# Mutating an antibody Fv against an IrrE N-terminal-like domain-containing protein

The target is an IrrE N-terminal-like domain-containing protein from Bacillaceae: MRFPYYTTTILEDLITQWYKRHKFTDPDDLNVYTIGSESQIFVTCRPTQASYMRVGKFQEIVLDSRLPYIHQREQFFHELCHALRHAGRQSFMPYSFYELQERDARHFTLYASLPTHMINDYNLSNPAIIDQLSHDFMIPRKVCIERLEKIKSRIVPSDKSNLINLRKEG

The starting Fv, with its heavy chain (HC) and light chain (LC) each numbered sequentially: VH: QVQLVESGGGVVQPGRSLRLSCAASGFTFSENNMHWVRQTTGKGLEWVAIIIRFKNIKYYADSVKGRLTISRDNSKNTLYLQMNSLRVEDTALYYCARTLITGSYQGQALDIWGQGTMVTVSS VL: DIQMTQSPSTLSASVGDRVTITCRASQSIFDDLAWYQQKPGKAPNLLIYKASSLHSGVPSRFSGSGSGTEFTLTISSLQPDDFATYYCQQDRDLITFGQGTRVEIK

Computed backbone of the complex, before any changes:
Amino acid sequence: MRFPYYTTTILEDLITQWYKRHKFTDPDDLNVYTIGSESQIFVTCRPTQASYMRVGKFQEIVLDSRLPYIHQREQFFHELCHALRHAGRQSFMPYSFYELQERDARHFTLYASLPTHMINDYNLSNPAIIDQLSHDFMIPRKVCIERLEKIKSRIVPSDKSNLINLRKEG
Amino acid sequence: QVQLVESGGGVVQPGRSLRLSCAASGFTFSENNMHWVRQTTGKGLEWVAIIIRFKNIKYYADSVKGRLTISRDNSKNTLYLQMNSLRVEDTALYYCARTLITGSYQGQALDIWGQGTMVTVSS
Amino acid sequence: DIQMTQSPSTLSASVGDRVTITCRASQSIFDDLAWYQQKPGKAPNLLIYKASSLHSGVPSRFSGSGSGTEFTLTISSLQPDDFATYYCQQDRDLITFGQGTRVEIK
């Protein structure tokens, strides 16, 4: 691609750094059980509403087995936000992010399920891009549409100096 | 009606054993984390143990580790506390309790409690 | 181990008074705090979870606030039914309770 005028948010950059430390570089690397084990989070599937739970150092994400796997993957990234918020200050998130609300979990879902360093390899002007992303990342079309709309809304039409000025927004 | 009922308390000598039971009704027992909490006049409420839903993972207060064991039988909707090597300081009213499940809440607040069963350890 | 300290230990108040009970954690627990009410001979009842969320069926005169290490339970206008013992509880690292605050009739 890339979108040479796209300016990432602070949260996108933190997720990219975390994924790169774990050597997650391709869509196939985003296995929910692998991410869980690297984060010391149990991931289970049950015929119940998805949830996150913690006791001491124990953490569990329950995925709703009644739904197709593609929707379980969206649920996983949503609940992962809560898990990483509680994982402590050693994560890439600043202390103040522990007060994040449910709306912030949606932004995390978009960025963690469709991370910048992986989608940079795609032609985002391709008419079939939503289907390609949904297929490769195994994420619902709705999430892919939201991700791309957010990227397009942050593209600056001016020169490179304007890109530098916008890169710090999170 | 959601209800928890403890049983199995009594008077025992130090070093002896007791098994407490907690019968659950009115909710899907297997979907809740379950706790034991004890209470004395001098120390108030003291958390004892938790057993995690869907998994046989357990945590204990330091004061009871190695002596008390929490377990559950989901087919009987029953929570247990096996109490071994009892000490005078284990004398308390023992409650079972369940974790609140509401919306996106992720903590261990306890929304339903039994009325407790008394354990007295004395010579 | 996270210690929870309540103040005051005992509080005398009249019906209609505004009552405030404080709970302090030995380290940050963020908003991982619950409040309970207990009457003699009865099990505790959940009032507030997640520091400020009112549990279903709890009267609106009860409110919780605070985050980090300092938390407050407030009863805006004390009623006869509110004379009881109140406990805070953290669940950030396992579970611990405060020692309790007894609210008595003046």
């Amino acid at each position: 691609m890339r979108f040479p005028y796209y300016t990432t948010t602070i949260l996108e950059d933190l997720i990219t750094q975390w994924y790169k430390r774990h050597k997650f570089t391709d869509p196939d690397d985003l296995n929910v059980y692998t991410i869980g084990s690297e984060s010391q989070i149990f991931v289970t599937c049950r015929p119940t509403q998805a949830s996150y739970m913690r006791v001491g150092k124990f953490q569990e994400i329950v995925l709703d087995s009644r739904l197709p796997y593609i929707h379980q993957r969206e649920q996983f990234f949503h609940e992962l936000c809560h898990a990483l918020r509680h994982a402590g200050r050693q994560s890439f998130m600043p202390y103040s992010f522990y007060e994040l609300q449910e709306r912030d979990a949606r932004h995390f879902t978009l960025y963690a399920s469709l991370p910048t360093h992986m989608i940079n390899d795609y032609n985002l002007s391709n008419p079939a891009i939503i289907d390609q992303l949904s297929h490769d990342f195994m994420i619902p079309r709705k999430v892919c549409i939201e991700r791309l709309e957010k990227i397009k809304s942050r593209i600056v039409p001016s020169d490179k100096s304007n890109l530098i000025n916008l890169r710090k927004e999170g | 009606q959601v209800q928890l009922v403890e049983s199995g308390g009594g008077v025992v000598q130090p070093g002896r054993s007791l098994r407490l039971s907690c019968a659950a009704s009115g909710f899907t027992f297997s979907e809740n984390n379950m706790h034991w909490v004890r209470q004395t006049t001098g120390k108030g409420l003291e958390w004892v143990a938790i057993i995690i839903r869907f998994k046989n993972i357990k945590y204990y207060a330091d004061s009871v580790k190695g002596r008390l064991t929490i377990s559950r039988d989901n087919s009987k909707n029953t929570l247990y506390l096996q109490m071994n090597s009892l000490r005078v300081e284990d004398t308390a009213l023992y409650y079972c309790a369940r974790t609140l499940i509401t919306g996106s809440y992720q903590g261990q607040a306890l929304d339903i409690w039994g009325q407790g069963t008394m354990v007295t350890v004395s010579s | 181990d996270i210690q929870m300290t309540q103040s005051p230990s005992t509080l005398s108040a009249s019906v209609g008074d505004r009552v405030t009970i404080t709970c302090r954690a030995s380290q940050s627990i963020f908003d991982d705090l619950a409040w309970y009410q207990q009457k003699p001979g009865k099990a505790p009842n959940l009032l507030i979870y997640k520091a400020s969320s009112l549990h279903s069926g709890v009267p609106s005169r009860f409110s919780g606030s605070g985050s980090g290490t300092e938390f407050t339970l407030t009863i805006s206008s004390l009623q006869p039914d509110d004379f009881a013992t109140y406990y805070c509880q953290q669940d950030r690292d396992l579970i611990t309770f405060g020692q309790g605050t007894r609210v008595e009739i003046k």

Every structure and outcome here is a computed prediction, untested by experiment.

## HC R53Q and LC D93N

The first design neutralizes HC R53 in CDR-H2 and LC D93 in CDR-L3. Their partners are unknown because the starting Fv cannot be placed reliably on the target. Does this pair give better predicted affinity than the start has?

No, about equal. The placement remains uncertain, and the starting Fv stays as the current lead.

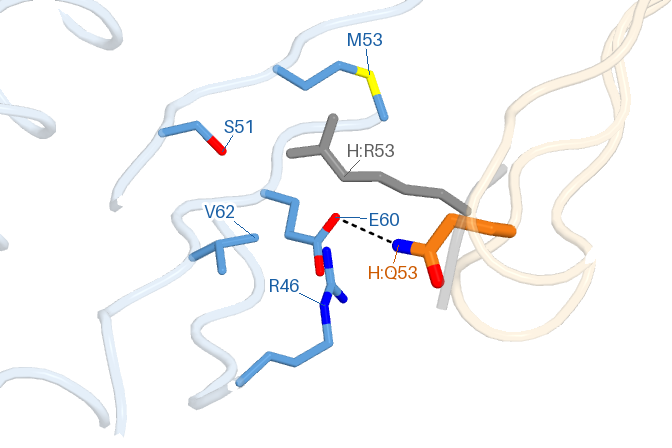
HC R53Q, with the old side chain gray, the new one orange, and target R46, M53 and E60 blue. Only one of the repeated predictions is pictured each time, with dashes for its possible hydrogen bonds; only those that persist from model to model count as bonds in the text.

## HC S104N

HC S104 in CDR-H3, also without known partners, becomes asparagine. Would you expect this to help the binder engage the target?

No, predicted engagement seems unaffected. The asparagine only grazes target Q49 and A50, probably too lightly to matter.

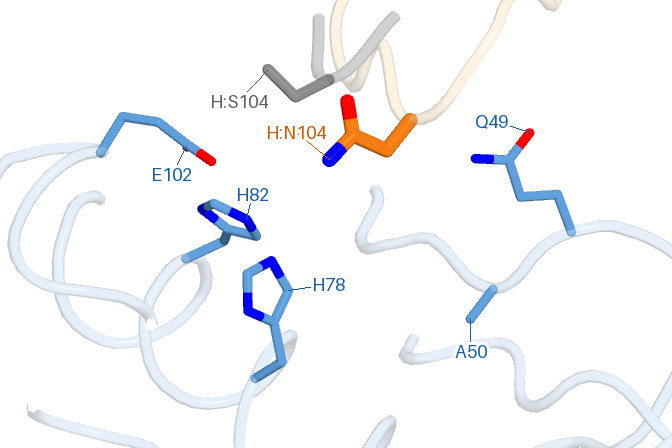
HC S104N with target Q49, A50 and H82.

## HC S104H

The same serine now becomes histidine. In which direction does the predicted affinity move?

Upward, and this design becomes the current lead. HC H104 brushes target Q49 and E79. Its ring may fill the site better than serine or asparagine, though such faint contacts do not fully explain the gain.

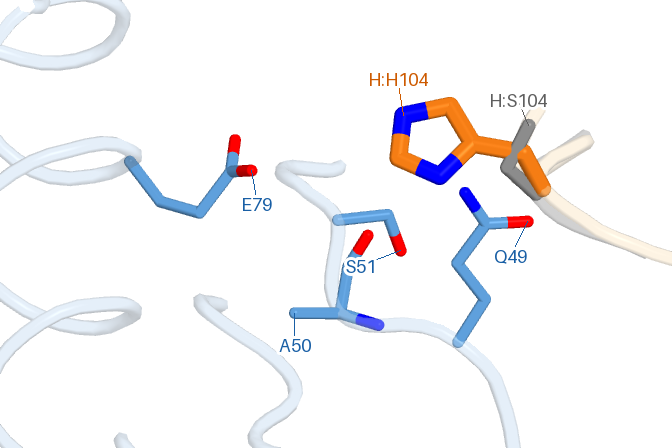
HC S104H with target Q49 and E79, the old binder overlaid on the new pose.

## LC F30P

LC F30 in CDR-L1 rests against target Y98. Would you classify a proline here as affinity-enhancing, affinity-reducing or neutral?

Neutral, as modelled, so the mutation is left behind. Proline keeps no consistent contact with the target, which suggests that the aromatic pairing contributes little.

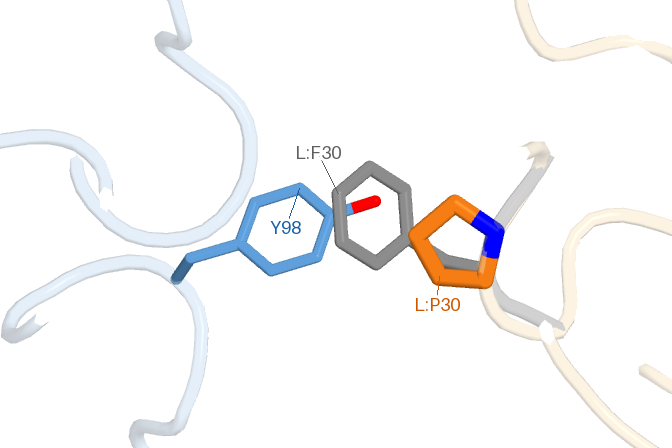
LC F30P with target Y98, the old binder overlaid on the new pose.

## LC D31K

LC D31 in CDR-L1 has no regular target partner, and lysine reverses its charge. Is complex formation favoured or disfavoured?

Disfavoured, in the prediction, and the aspartate stays. The mutant no longer settles into a dependable position. Longer-range electrostatics or loop shape could be responsible, but direct contacts offer no explanation.

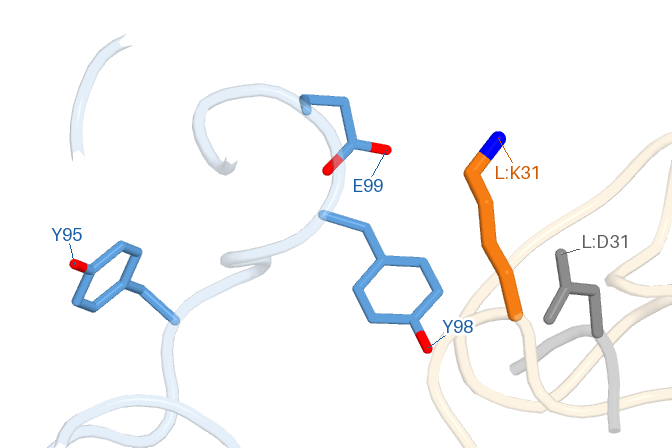
LC D31K with target Y95, Y98 and E99.

## LC R92G

LC R92 in CDR-L3 makes a backbone hydrogen bond to target R54, with their positive charges close together. Does glycine give better predicted affinity than the current lead has?

No, about the same, so arginine remains. LC G92 makes a backbone hydrogen bond to target R89 instead, and HC Q106 gains a hydrogen bond to target H82. The gains and losses may cancel.

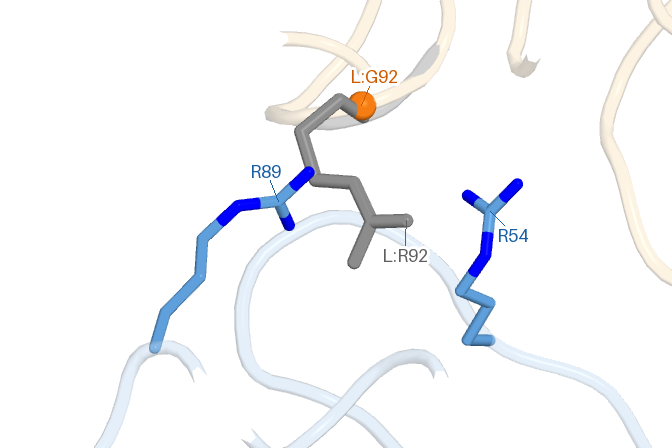
LC R92G with target R54 and R89, the old binder overlaid on the new pose.

## HC K55F and HC Y105R

HC K55 in CDR-H2 lies against target F42, while HC Y105 in CDR-H3 has no lasting contact. Would you expect phenylalanine and arginine, respectively, to help the binder engage?

Yes, they are predicted to help greatly, and both enter the current lead. HC F55 nestles among target F42, T44 and F58, and HC R105 leans on target H82. Elsewhere, HC Y59 gains a hydrogen bond to the backbone of target V55 and contact with G56, while HC H104 pairs backbones with target A50.

An aromatic ring plausibly suits the phenylalanine-rich strand surface better than charged lysine, but the mutations arrive together, so neither can take sole credit.

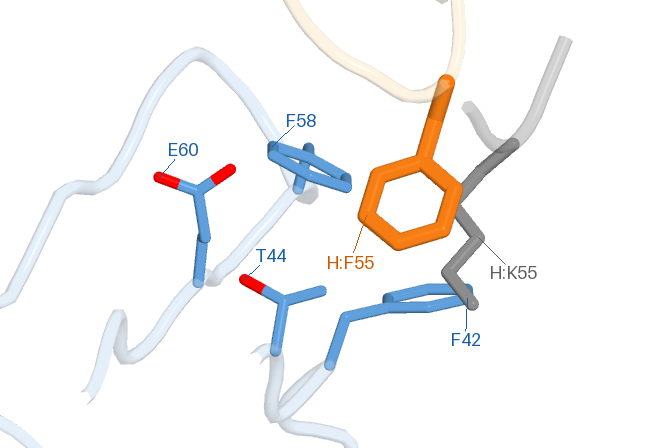
HC K55F with target F42, T44 and F58.

## HC F55H

HC F55, touching target F42, T44 and F58, becomes a smaller, more polar histidine. Which way does the predicted affinity move?

Nowhere; it stays put, and phenylalanine is retained. Histidine loses target T44 but keeps F42 and F58, and HC I57 also reaches target F42. A different flat ring seems adequate here.

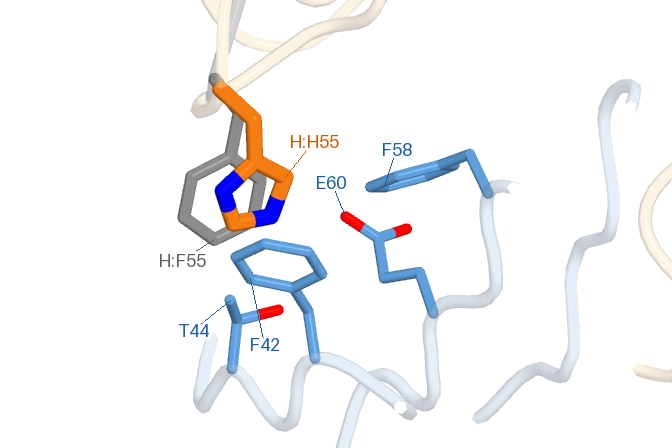
HC F55H with target F42, T44 and F58.

## HC I52P and HC Y59L

In CDR-H2, HC I52 sits against target V55 and F58. HC Y59 covers target V55, G56 and F58 and hydrogen-bonds to the backbone of V55 and F58. Is changing them to proline and leucine affinity-enhancing, affinity-reducing or neutral?

Affinity-reducing, by prediction, so neither is kept. HC P52 retains only target F58, and HC L59 only target V55. New contacts from HC F54 to target T44 and V62, and from HC F55 to target E60, do not compensate. Lost packing and the missing tyrosine hydroxyl are likely causes, though the two mutations cannot be separated.

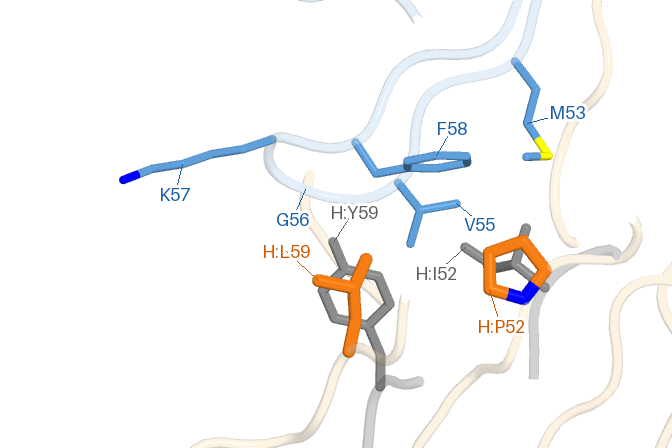
HC I52P and HC Y59L with target V55, G56 and F58.

## HC F55W

HC F55, on target F42, T44 and F58, now grows into tryptophan. Does this favour or disfavour complex formation?

Neither; modelled formation is unaffected, and the current lead stands. Tryptophan keeps those contacts and hydrogen-bonds to target E60, while HC F54 reaches target T44 and HC I57 reaches target F42. The patch appears to accept several rings without rewarding extra size.

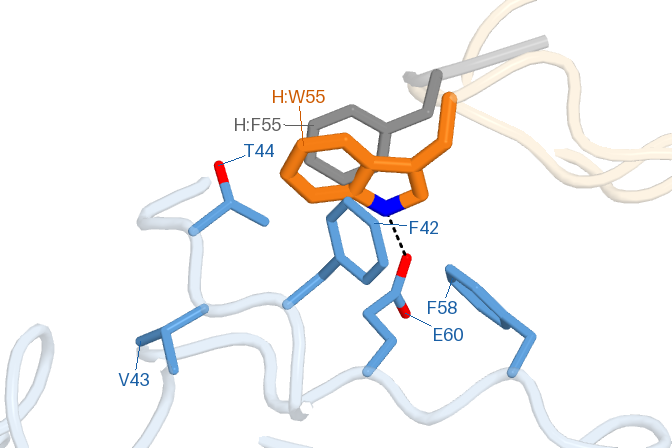
HC F55W with target F42, T44, F58 and E60.

## HC I52F

This design puts phenylalanine where HC I52 meets target V55 and F58. Does it have better predicted affinity than the current lead?

No, far poorer, and isoleucine stays. The binder can no longer be positioned with confidence. The bulky ring probably crowds a space that fits a branched aliphatic side chain.

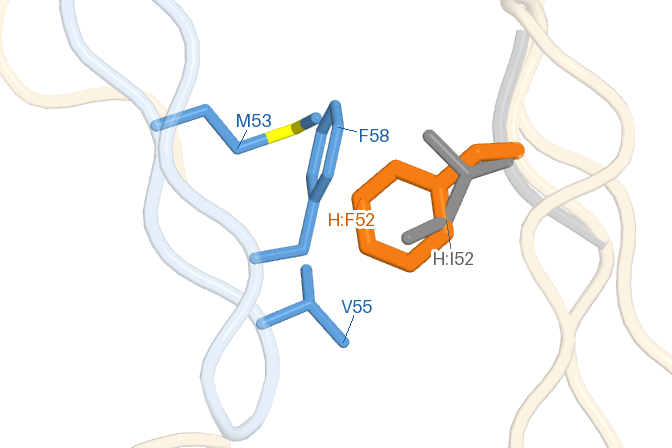
HC I52F with target V55 and F58, the variant overlaid on the earlier design's pose.

## HC F54R

HC F54 in CDR-H2 lies along target R46. Would you expect an arginine in its place to help engagement?

Yes, it is predicted to help, and it joins the current lead. HC R54 still lies along target R46 and adds a salt bridge to target E60, which likely outweighs repulsion between the arginines. HC R53 also gains contact with target M53, while HC F55 leaves target T44.

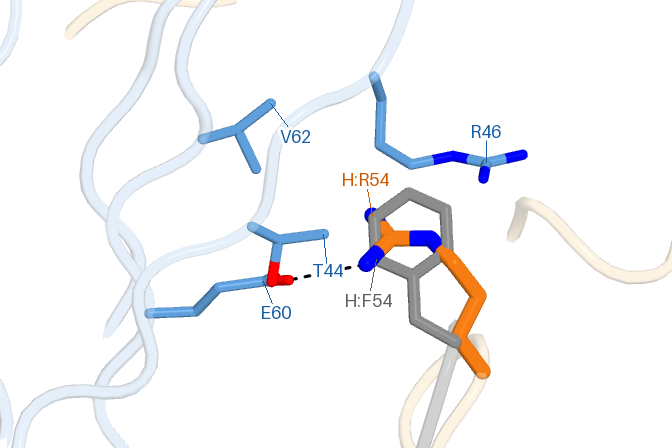
HC F54R with target R46 and E60.

## HC R54N and HC Y59Q

HC R54 touches target R46 and bridges to E60, while HC Y59 holds the target's V55 to F58 stretch through packing and hydrogen bonds to its backbone. Where does predicted affinity go when they become asparagine and glutamine?

Sharply downward, so both mutations are dropped. HC N54 merely skims target R46, and HC Q59 scarcely reaches target V55 and K57. HC N33 and HC R53 leave target M53, with HC R53 moving against the like-charged target R46. A new hydrogen bond from HC R105 to target Q101 is no rescue. Losing the salt bridge and losing the tyrosine's grip may both contribute.

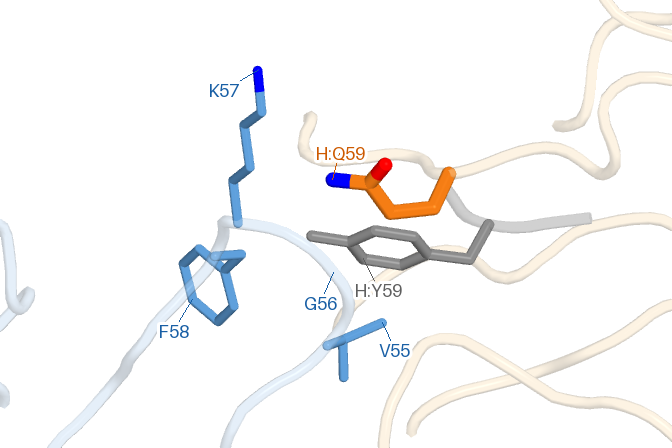
HC Y59Q with target V55, G56, K57 and F58.

## HC R54V

Here HC R54 alone changes, placing valine where arginine meets target R46 and E60. Would you call this affinity-enhancing, affinity-reducing or neutral?

Strongly affinity-reducing, as computed, so arginine is kept. Valine touches target F58 and cannot form the salt bridge. Again HC N33 and HC R53 leave target M53, and HC R53 shifts toward target R46. HC F55 loses target F58, although LC R92 picks up target A87. A long, positive side chain at HC 54 seems to anchor this loop better than phenylalanine or valine does.

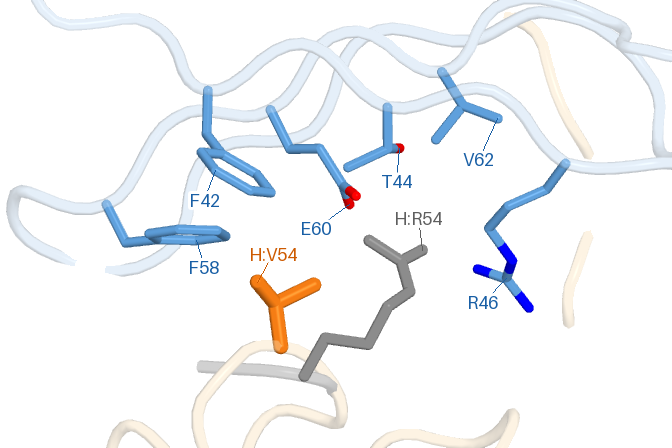
HC R54V with target R46, F58 and E60.

## HC R53W

HC R53 rests on target M53 and forms its own salt bridge with target E60. Is complex formation favoured or disfavoured by tryptophan?

Heavily disfavoured, in the prediction, and the mutation is discarded. HC W53 settles against target R46, which HC R54 no longer packs against, and HC N33 loses target M53. The lost charge and added bulk probably both hurt. Removing this charge in the first design made little difference, but that was alongside another mutation and with no settled interface to disturb.

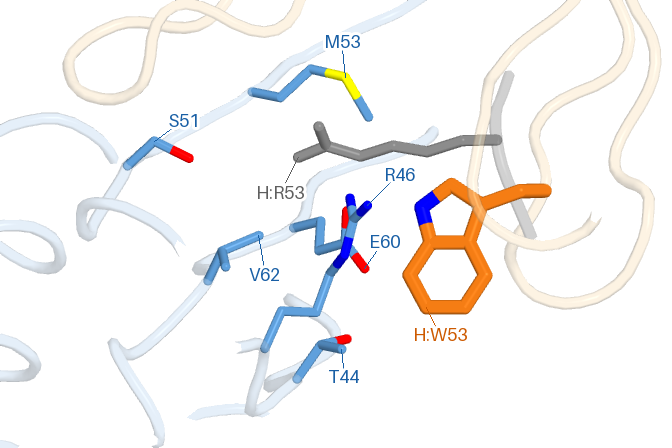
HC R53W with target R46, M53 and E60.

## LC F30M

LC F30, still against target Y98, becomes a flexible methionine. Does this give better predicted affinity than the current lead has?

No, roughly equal, and phenylalanine stays. Methionine only brushes target H86, while HC F55 gains contact with target E60. As with proline, the contact with target Y98 looks dispensable.

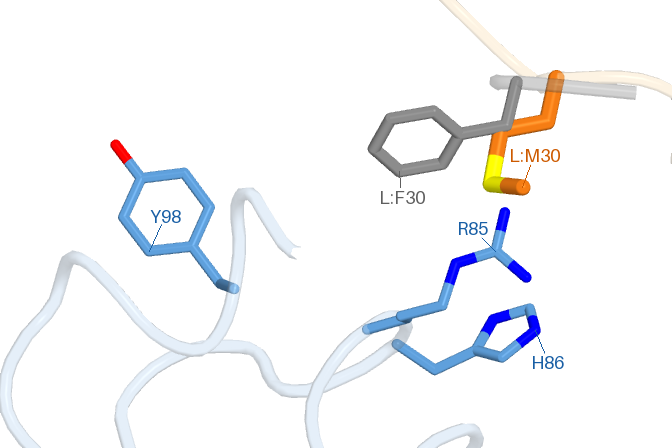
LC F30M with target H86 and Y98.

## The resulting design

The best design overall carries HC F54R, K55F, S104H and Y105R. It is predicted to bind far better than the start, with moderate confidence in its interface.

Its sequence: VH: QVQLVESGGGVVQPGRSLRLSCAASGFTFSENNMHWVRQTTGKGLEWVAIIIRRFNIKYYADSVKGRLTISRDNSKNTLYLQMNSLRVEDTALYYCARTLITGHRQGQALDIWGQGTMVTVSS VL: DIQMTQSPSTLSASVGDRVTITCRASQSIFDDLAWYQQKPGKAPNLLIYKASSLHSGVPSRFSGSGSGTEFTLTISSLQPDDFATYYCQQDRDLITFGQGTRVEIK

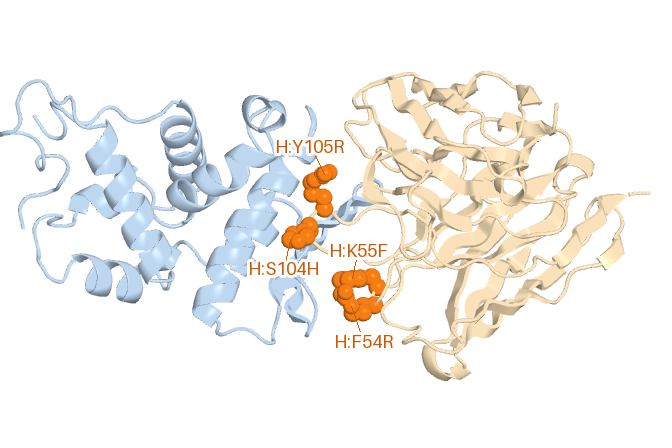
The whole final complex, with the target pale blue, the binder pale orange and the mutated side chains as orange spheres.

## What this target wants from a binder

The predictions favour an interface built around CDR-H2 on the target's strands. Arginines at HC 53 and 54 pair with target E60 while lying along M53 and R46. HC 55 suits an aromatic ring against target F42 and F58, with phenylalanine, histidine and tryptophan about equal. Around target V55 and F58, the preference is for isoleucine at HC 52 and probably tyrosine at HC 59, though that tyrosine is only ever changed alongside another residue.

In CDR-H3, the predictions favour histidine at HC 104, which in the final design hydrogen-bonds to target Q49 and pairs backbones with target A50 and Y52. HC Q106 extends that pairing, and HC R105 rests on target H82, its separate value unknown.

LC 30 and 92 tolerate the substitutions tried. The changes to avoid, by these predictions, are a bulky ring at HC 52, uncharged replacements for the HC 53 and 54 arginines, HC I52P combined with Y59L, and charge reversal at LC D31, even though that residue has no consistent contact with the target.